# Side-chain recognition between a minibinder and a zinc ribbon protein

The target was a zinc ribbon domain-containing protein from a Chloroflexota bacterium.

Target sequence: MTDQRLKFKCWNSDCQEEYSLLRSTEGVRIVLVACPFCGAEAEVDLKPYERRTTPTMRGDKTGEQTTLQLPDVLPTRPRSR

Starting minibinder sequence: QNQNYERIKEAIERIIEYVKRELRRIRGRRARKEFAKRIIREAQRQFPDEAIQIIAEAIREIMRQ

The two are predicted to dock like this:
């Protein structure tokens, strides 16, 4: 239930392939992957895609929830050491 | 679910052998690379993550030779 299929864009300029892998995003800030086409190690910071939702019923301030709104293809960057 | 694991392992081995056989017939760096990419894309539709990575690593190793 926790895994979802995520699509990534390889950061390697000699490759730049898009690839799909199953990853869990629950409790994850940084996703670590390796491009299956060229082997480039990559990471994606999920923080920019977090969205806060508040139930509108009653305007309850304590009802805030955080979800992820991911683009169809996640840009990647080289894995930091 | 141990039966699924063994079935996946056997499928991986068949794919790797198929790739080795076909790459002997395919000439040219571009054509060989495009064949390898097609195999990896197909694997992404059929296999769990670990299997995809095993297949991809094996293909990259074959292509280095």
């Amino acid at each position: 239930m926790t895994d979802q299929r995520l699509k990534f864009k390889c950061w390697n300029s000699d490759c730049q392939e898009e690839y799909s892998l199953l990853r869990s995003t629950e409790g994850v800030r940084i996703v670590l992957v390796a491009c299956p086409f060229c082997g480039a190690e990559a990471e994606v910071d999920l923080k920019p895609y977090e969205r806060r939702t508040t139930p509108t019923m009653r305007g309850d301030k304590t009802g805030e929830q955080t979800t992820l709104q991911l683009p169809d293809v996640l840009p990647t960057r080289p894995r930091s050491r | 679910q141990n039966q699924n694991y063994e079935r996946i392992k056997e499928a991986i081995e068949r794919i790797i052998e198929y790739v080795k056989r076909e790459l002997r017939r395919i000439r040219g760096r571009r054509a060989r690379k495009e064949f390898a990419k097609r195999i990896i894309r197909e694997a992404q539709r059929q296999f769990p993550d670990e299997a995809i990575q095993i297949i991809a690593e094996a293909i990259r190793e074959i292509m280095r030779q």

All structures and effects on binding were computed, and none has been tested by experiment.

## Helix 2 at the target's Pro36–Phe37 loop

The binder's Ile40Phe variant was assessed, and the predicted verdict was strongly detrimental. In the starting design, Ile40 on helix 2 rested against Pro36 and Phe37 in a target loop. With phenylalanine, the binder could not be placed reliably, leaving no new contacts to examine. A rigid aromatic ring may have been too bulky for a site that accommodated isoleucine.

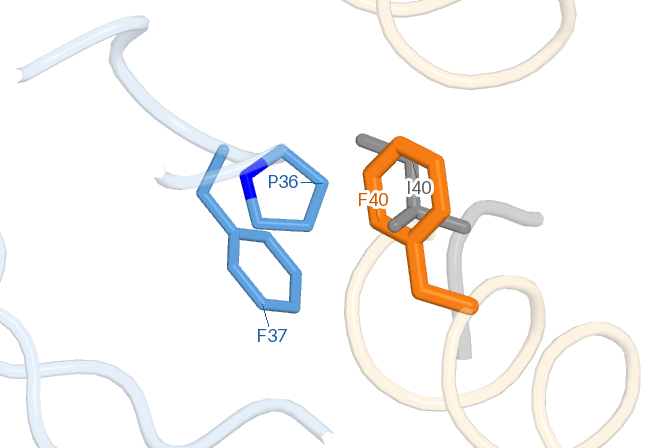
Ile40Phe beside target Pro36 and Phe37, with the old side chain in gray, the new one in orange and target residues in blue. Here and below, any dashes link polar atoms that lie close in one sampled model; the discussion ignores those that don't recur across predictions.

## Helix 3 along the target's strand and loop

Asp49Glu, on helix 3, tightened the binder's predicted hold on the target. Aspartate had touched target Leu21, hydrogen-bonded to the backbone of Leu22 and formed a salt bridge with Arg23. Glutamate gave up the hydrogen bond but kept the rest. The contacts alone did not explain the gain, though the extra methylene may have let the charges meet more comfortably. This variant became the parent, the design on which further swaps were made.

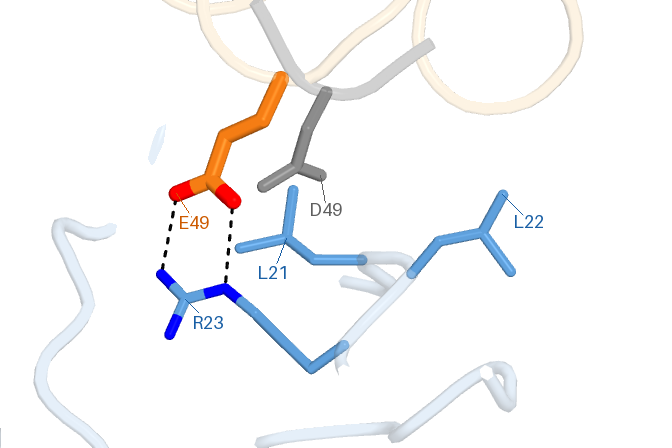
Asp49Glu with target Leu21, Leu22 and Arg23.

Glu49Ala appeared to impair binding in the model. Alanine still touched target Leu21 but had no charge to pair with Arg23. New contacts from binder Gln44 to target Ser20 and from binder Ile52 to target Leu21 apparently did not make up for the salt bridge, and glutamate stayed.

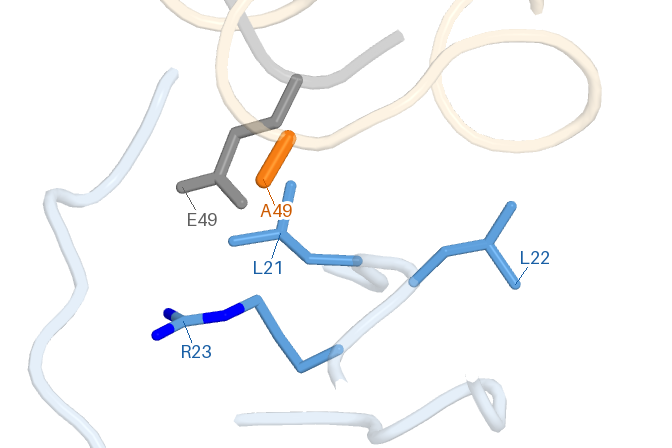
Glu49Ala beside target Leu21, Leu22 and Arg23.

Predicted affinity following Ala56Gly turned out essentially unchanged. The methyl group of Ala56, farther along helix 3, had lain against target Pro36, which glycine only grazed. Binder Ile52 came into contact with that proline, perhaps compensating. The parent kept its alanine.

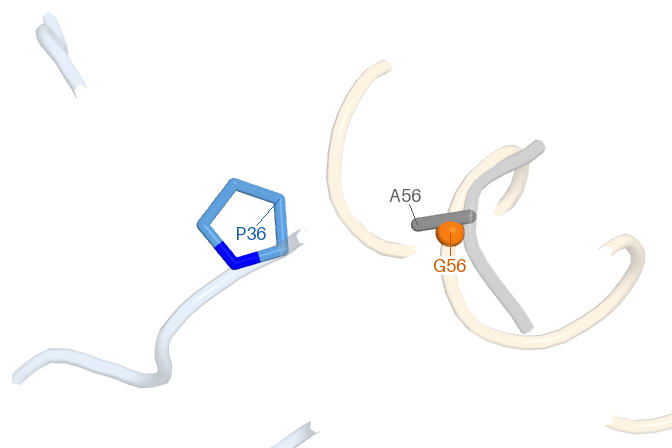
Ala56Gly next to target Pro36.

## Helix 2 opposite the target's Tyr19

Against the parent, the computed outcome for Gln44Ser was a wash. Gln44 on helix 2 had leaned on target Tyr19 and hydrogen-bonded to the backbone of Ser20. The shorter serine did neither, retaining only a backbone hydrogen bond to target Arg5. This suggested that the glutamine side chain brought little net benefit. The swap was not kept.

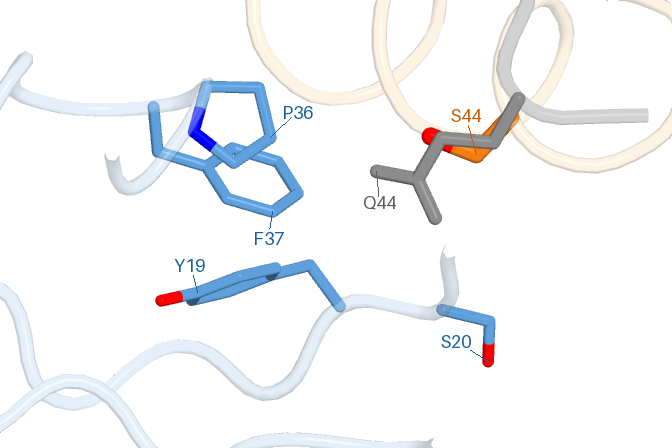
Gln44Ser with target Tyr19, Ser20, Pro36 and Phe37.

For the Gln44Met variant, the predicted verdict was beneficial. The hydrogen bonds to target Arg5 and Ser20 disappeared, while methionine kept the contact with Tyr19 and also reached Phe37. A flexible, nonpolar thioether suits aromatic neighbors and costs less to remove from water than an amide, which plausibly explained the gain. Elsewhere, binder Arg41 gained a hydrogen bond to the backbone of target Glu18, and binder Ile52 and Arg60 met target Pro36 and Gly39, respectively. The new parent carried both Met44 and Glu49.

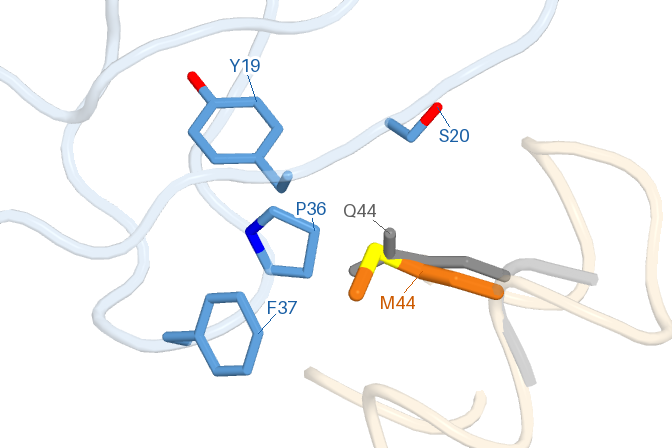
Gln44Met among target Tyr19, Ser20, Pro36 and Phe37.

## Around the target's Pro36 and Arg23

Ala56Gly, repeated in this parent, left the modeled hold neither appreciably tighter nor looser. Glycine again made only glancing contact with target Pro36, and binder Arg41 lost its hydrogen bond to the backbone of target Glu18. Neither that bond nor the methyl group seemed decisive, and alanine remained.

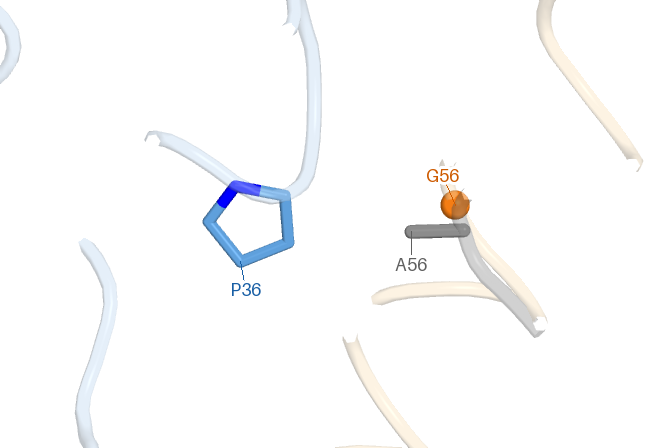
Ala56Gly in the Met44 parent, with target Pro36.

Glu49Ala, also repeated, appeared to weaken predicted binding. In this parent, glutamate lay against target Leu21 and Arg23 as well as pairing with the arginine's charge, whereas alanine reached only Leu21. Contacts from binder Ile52 to target Pro36 and from binder Arg60 to target Cys38 also lapsed. The acid thus seemed useful with either glutamine or methionine at binder position 44.

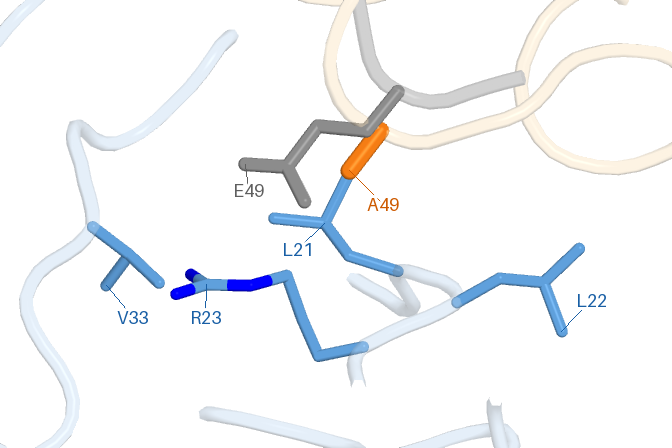
Glu49Ala with target Leu21, Leu22, Arg23 and Val33.

Computed affinity following Ile40Gln turned out far lower. Isoleucine had covered both Pro36 and Phe37 of the target, but glutamine touched only Phe37. Binder Met44 picked up a contact with the proline, while binder Arg60 parted from target Gly39. A polar amide was probably a poor substitute for a branched hydrocarbon against these nonpolar rings, and the swap was discarded.

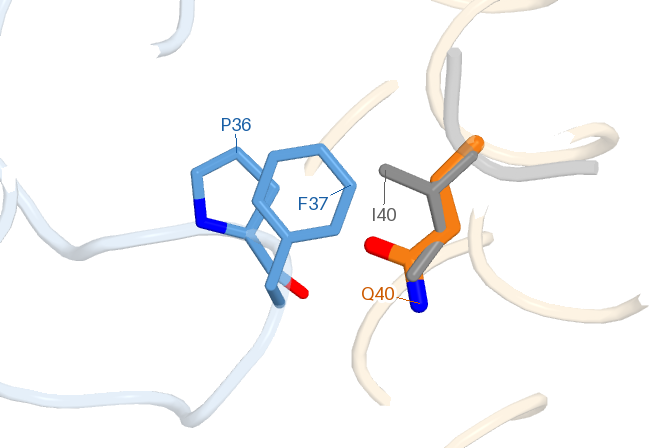
Ile40Gln beside target Pro36 and Phe37.

## The target's strand from Leu21 to Arg23

Relative to the parent, the predicted outcome for Glu49Trp was a large loss. Tryptophan spread over target Leu21, Val33 and Pro36 but gave up both the packing and the salt bridge with Arg23. Binder Ile52 also left target Pro36. The added nonpolar surface apparently could not replace the charge pair.

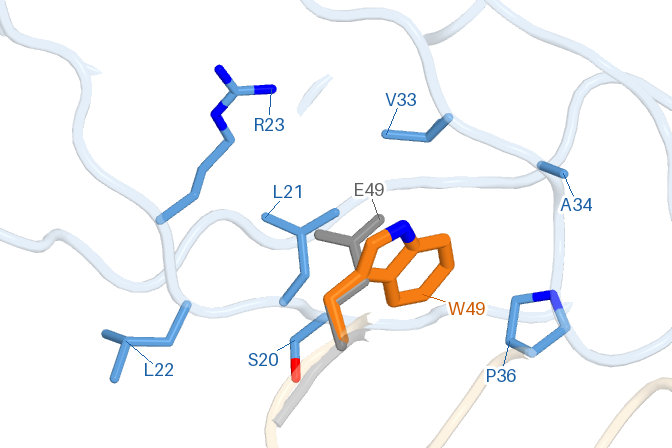
Glu49Trp with target residues including Leu21, Arg23, Val33 and Pro36.

The Glu49Asp variant restored the original residue, and the computed verdict was strongly detrimental. Aspartate kept the salt bridge to target Arg23, touched Leu21 and Leu22, and hydrogen-bonded to the Leu22 backbone. However, it no longer lay against the arginine, and binder Ile52 lost target Pro36. Like the earlier comparison of these acids, the result suggested that reach mattered as well as charge.

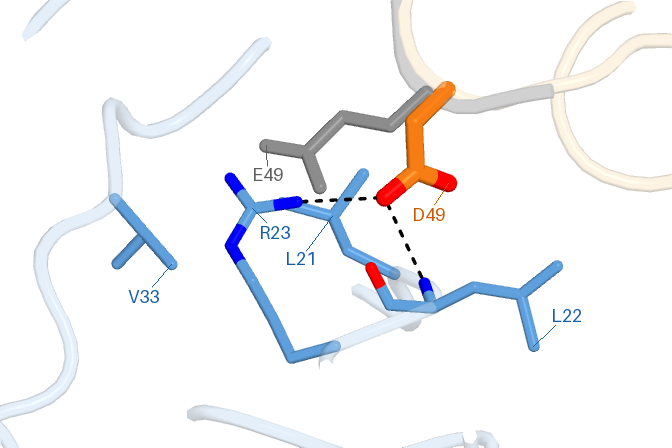
Glu49Asp with target Leu21, Leu22, Arg23 and Val33.

With Glu49Gln, the binder's expected hold was much looser. Glutamine, nearly the same shape as glutamate, still rested on target Leu21 and Arg23, but offered the arginine a hydrogen bond in place of a salt bridge. Packing also lapsed between binder Lys37 and target Glu17, and between binder Ile52 and target Pro36. This was the clearest indication that the negative charge itself mattered.

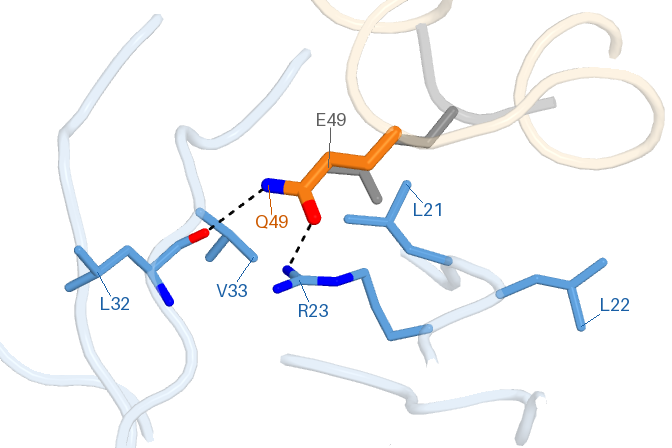
Glu49Gln with target Leu21, Leu22, Arg23, Leu32 and Val33.

Glu49Met appeared to impair modeled binding severely. Methionine kept the contact with target Leu21 but did not engage Arg23, and binder Ile52 again lost target Pro36. The side chain that had suited aromatic neighbors at binder position 44 presumably had little to offer this arginine. Glu49 stayed in the parent.

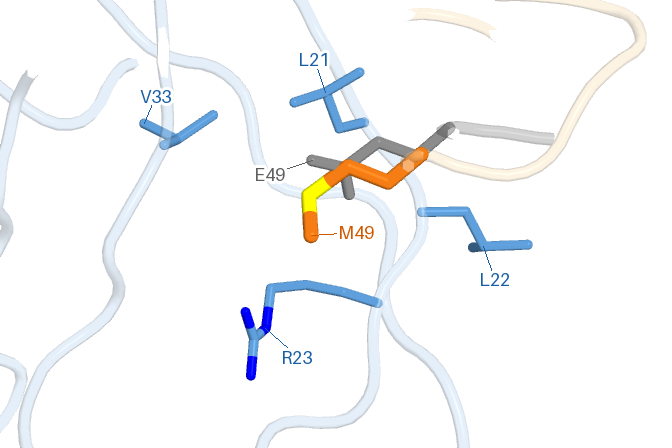
Glu49Met beside target Leu21, Leu22, Arg23 and Val33.

## The target's Glu17 and its stretch from Ala34 to Phe37

Predicted affinity following Lys37Arg, on the binder's helix 2, turned out about the same. Like lysine, arginine lay against target Glu17 and Phe37 and formed a salt bridge with the glutamate, although binder Arg60 lost touch with target Gly39. Either long, positive side chain seemed adequate, and lysine was retained.

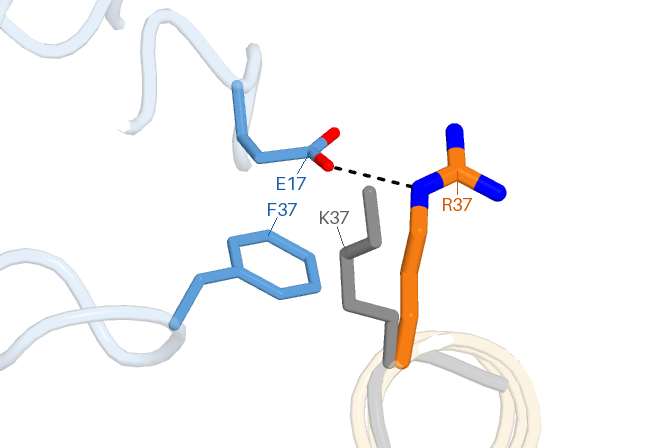
Lys37Arg with target Glu17 and Phe37.

Compared with the parent, the modeled outcome for Gln53Arg was a loss. Gln53 on helix 3 had hydrogen-bonded to the backbone of target Ala34. Arginine found no lasting partner on the target, and binder Ile52 slipped from target Pro36. The longer, charged side chain probably could not reproduce the amide's geometry, and glutamine stayed.

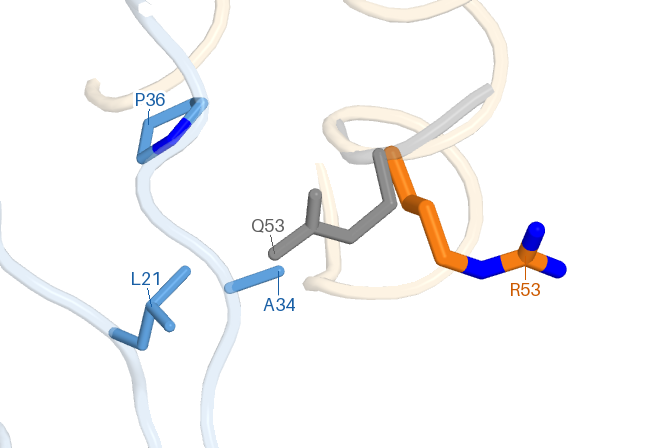
Gln53Arg near target Leu21, Ala34 and Pro36.

For the Ile40Asp variant, the predicted verdict was strongly detrimental. Isoleucine's packing against target Pro36 and Phe37 gave way to a complex too uncertain for its contacts to be read. A short carboxylate would be costly to bury against those rings, which was a likely reason for the loss. The swap was not kept.

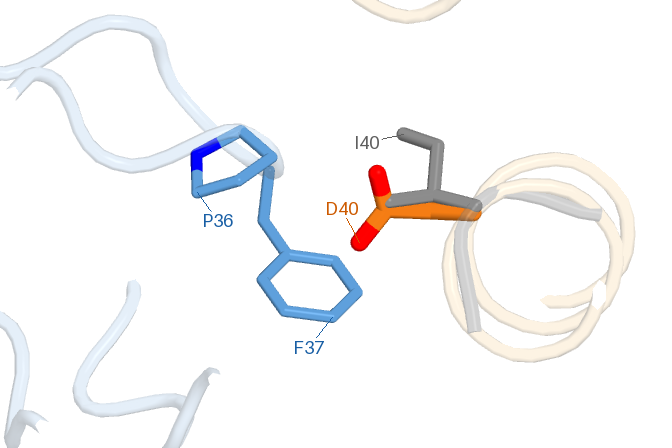
Ile40Asp laid onto the parent's pose, with target Pro36 and Phe37.

## The interface as a whole

The best design combined Gln44Met and Asp49Glu. It was predicted to bind far better than the starting design, and its interface was modeled with confidence.

Final sequence: QNQNYERIKEAIERIIEYVKRELRRIRGRRARKEFAKRIIREAMRQFPEEAIQIIAEAIREIMRQ

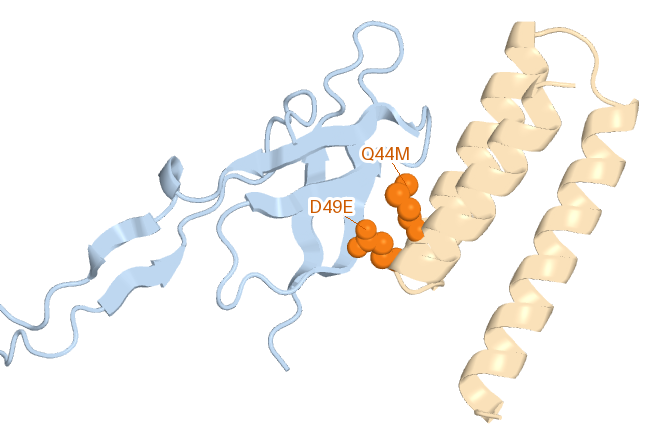
The final complex, with the target in pale blue, the binder in pale orange and the side chains from Gln44Met and Asp49Glu as orange spheres.

On the binder's helix 2, the predictions favored nonpolar side chains against the target's rings: Ile40 on Pro36 and Phe37, and Met44 on Tyr19 and Phe37. Beside them, binder Lys37 and Arg41 supplied positive charge for target Glu17, with arginine serving about as well at position 37.

On helix 3, they favored glutamate at position 49, apparently for both its charge and its reach toward target Arg23, and glutamine at position 53 for the backbone of target Ala34. Position 56 accepted alanine or glycine. Binder Ile52 touched target Pro36, and binder Arg60 engaged the target loop at Pro36, Cys38 and Gly39, but like Arg41 they were never varied, so their preferences remained unknown.

The binder swaps to avoid, by these predictions, were a bulky aromatic, polar or acidic residue at position 40, a shorter acid or an uncharged residue at position 49, and arginine at position 53.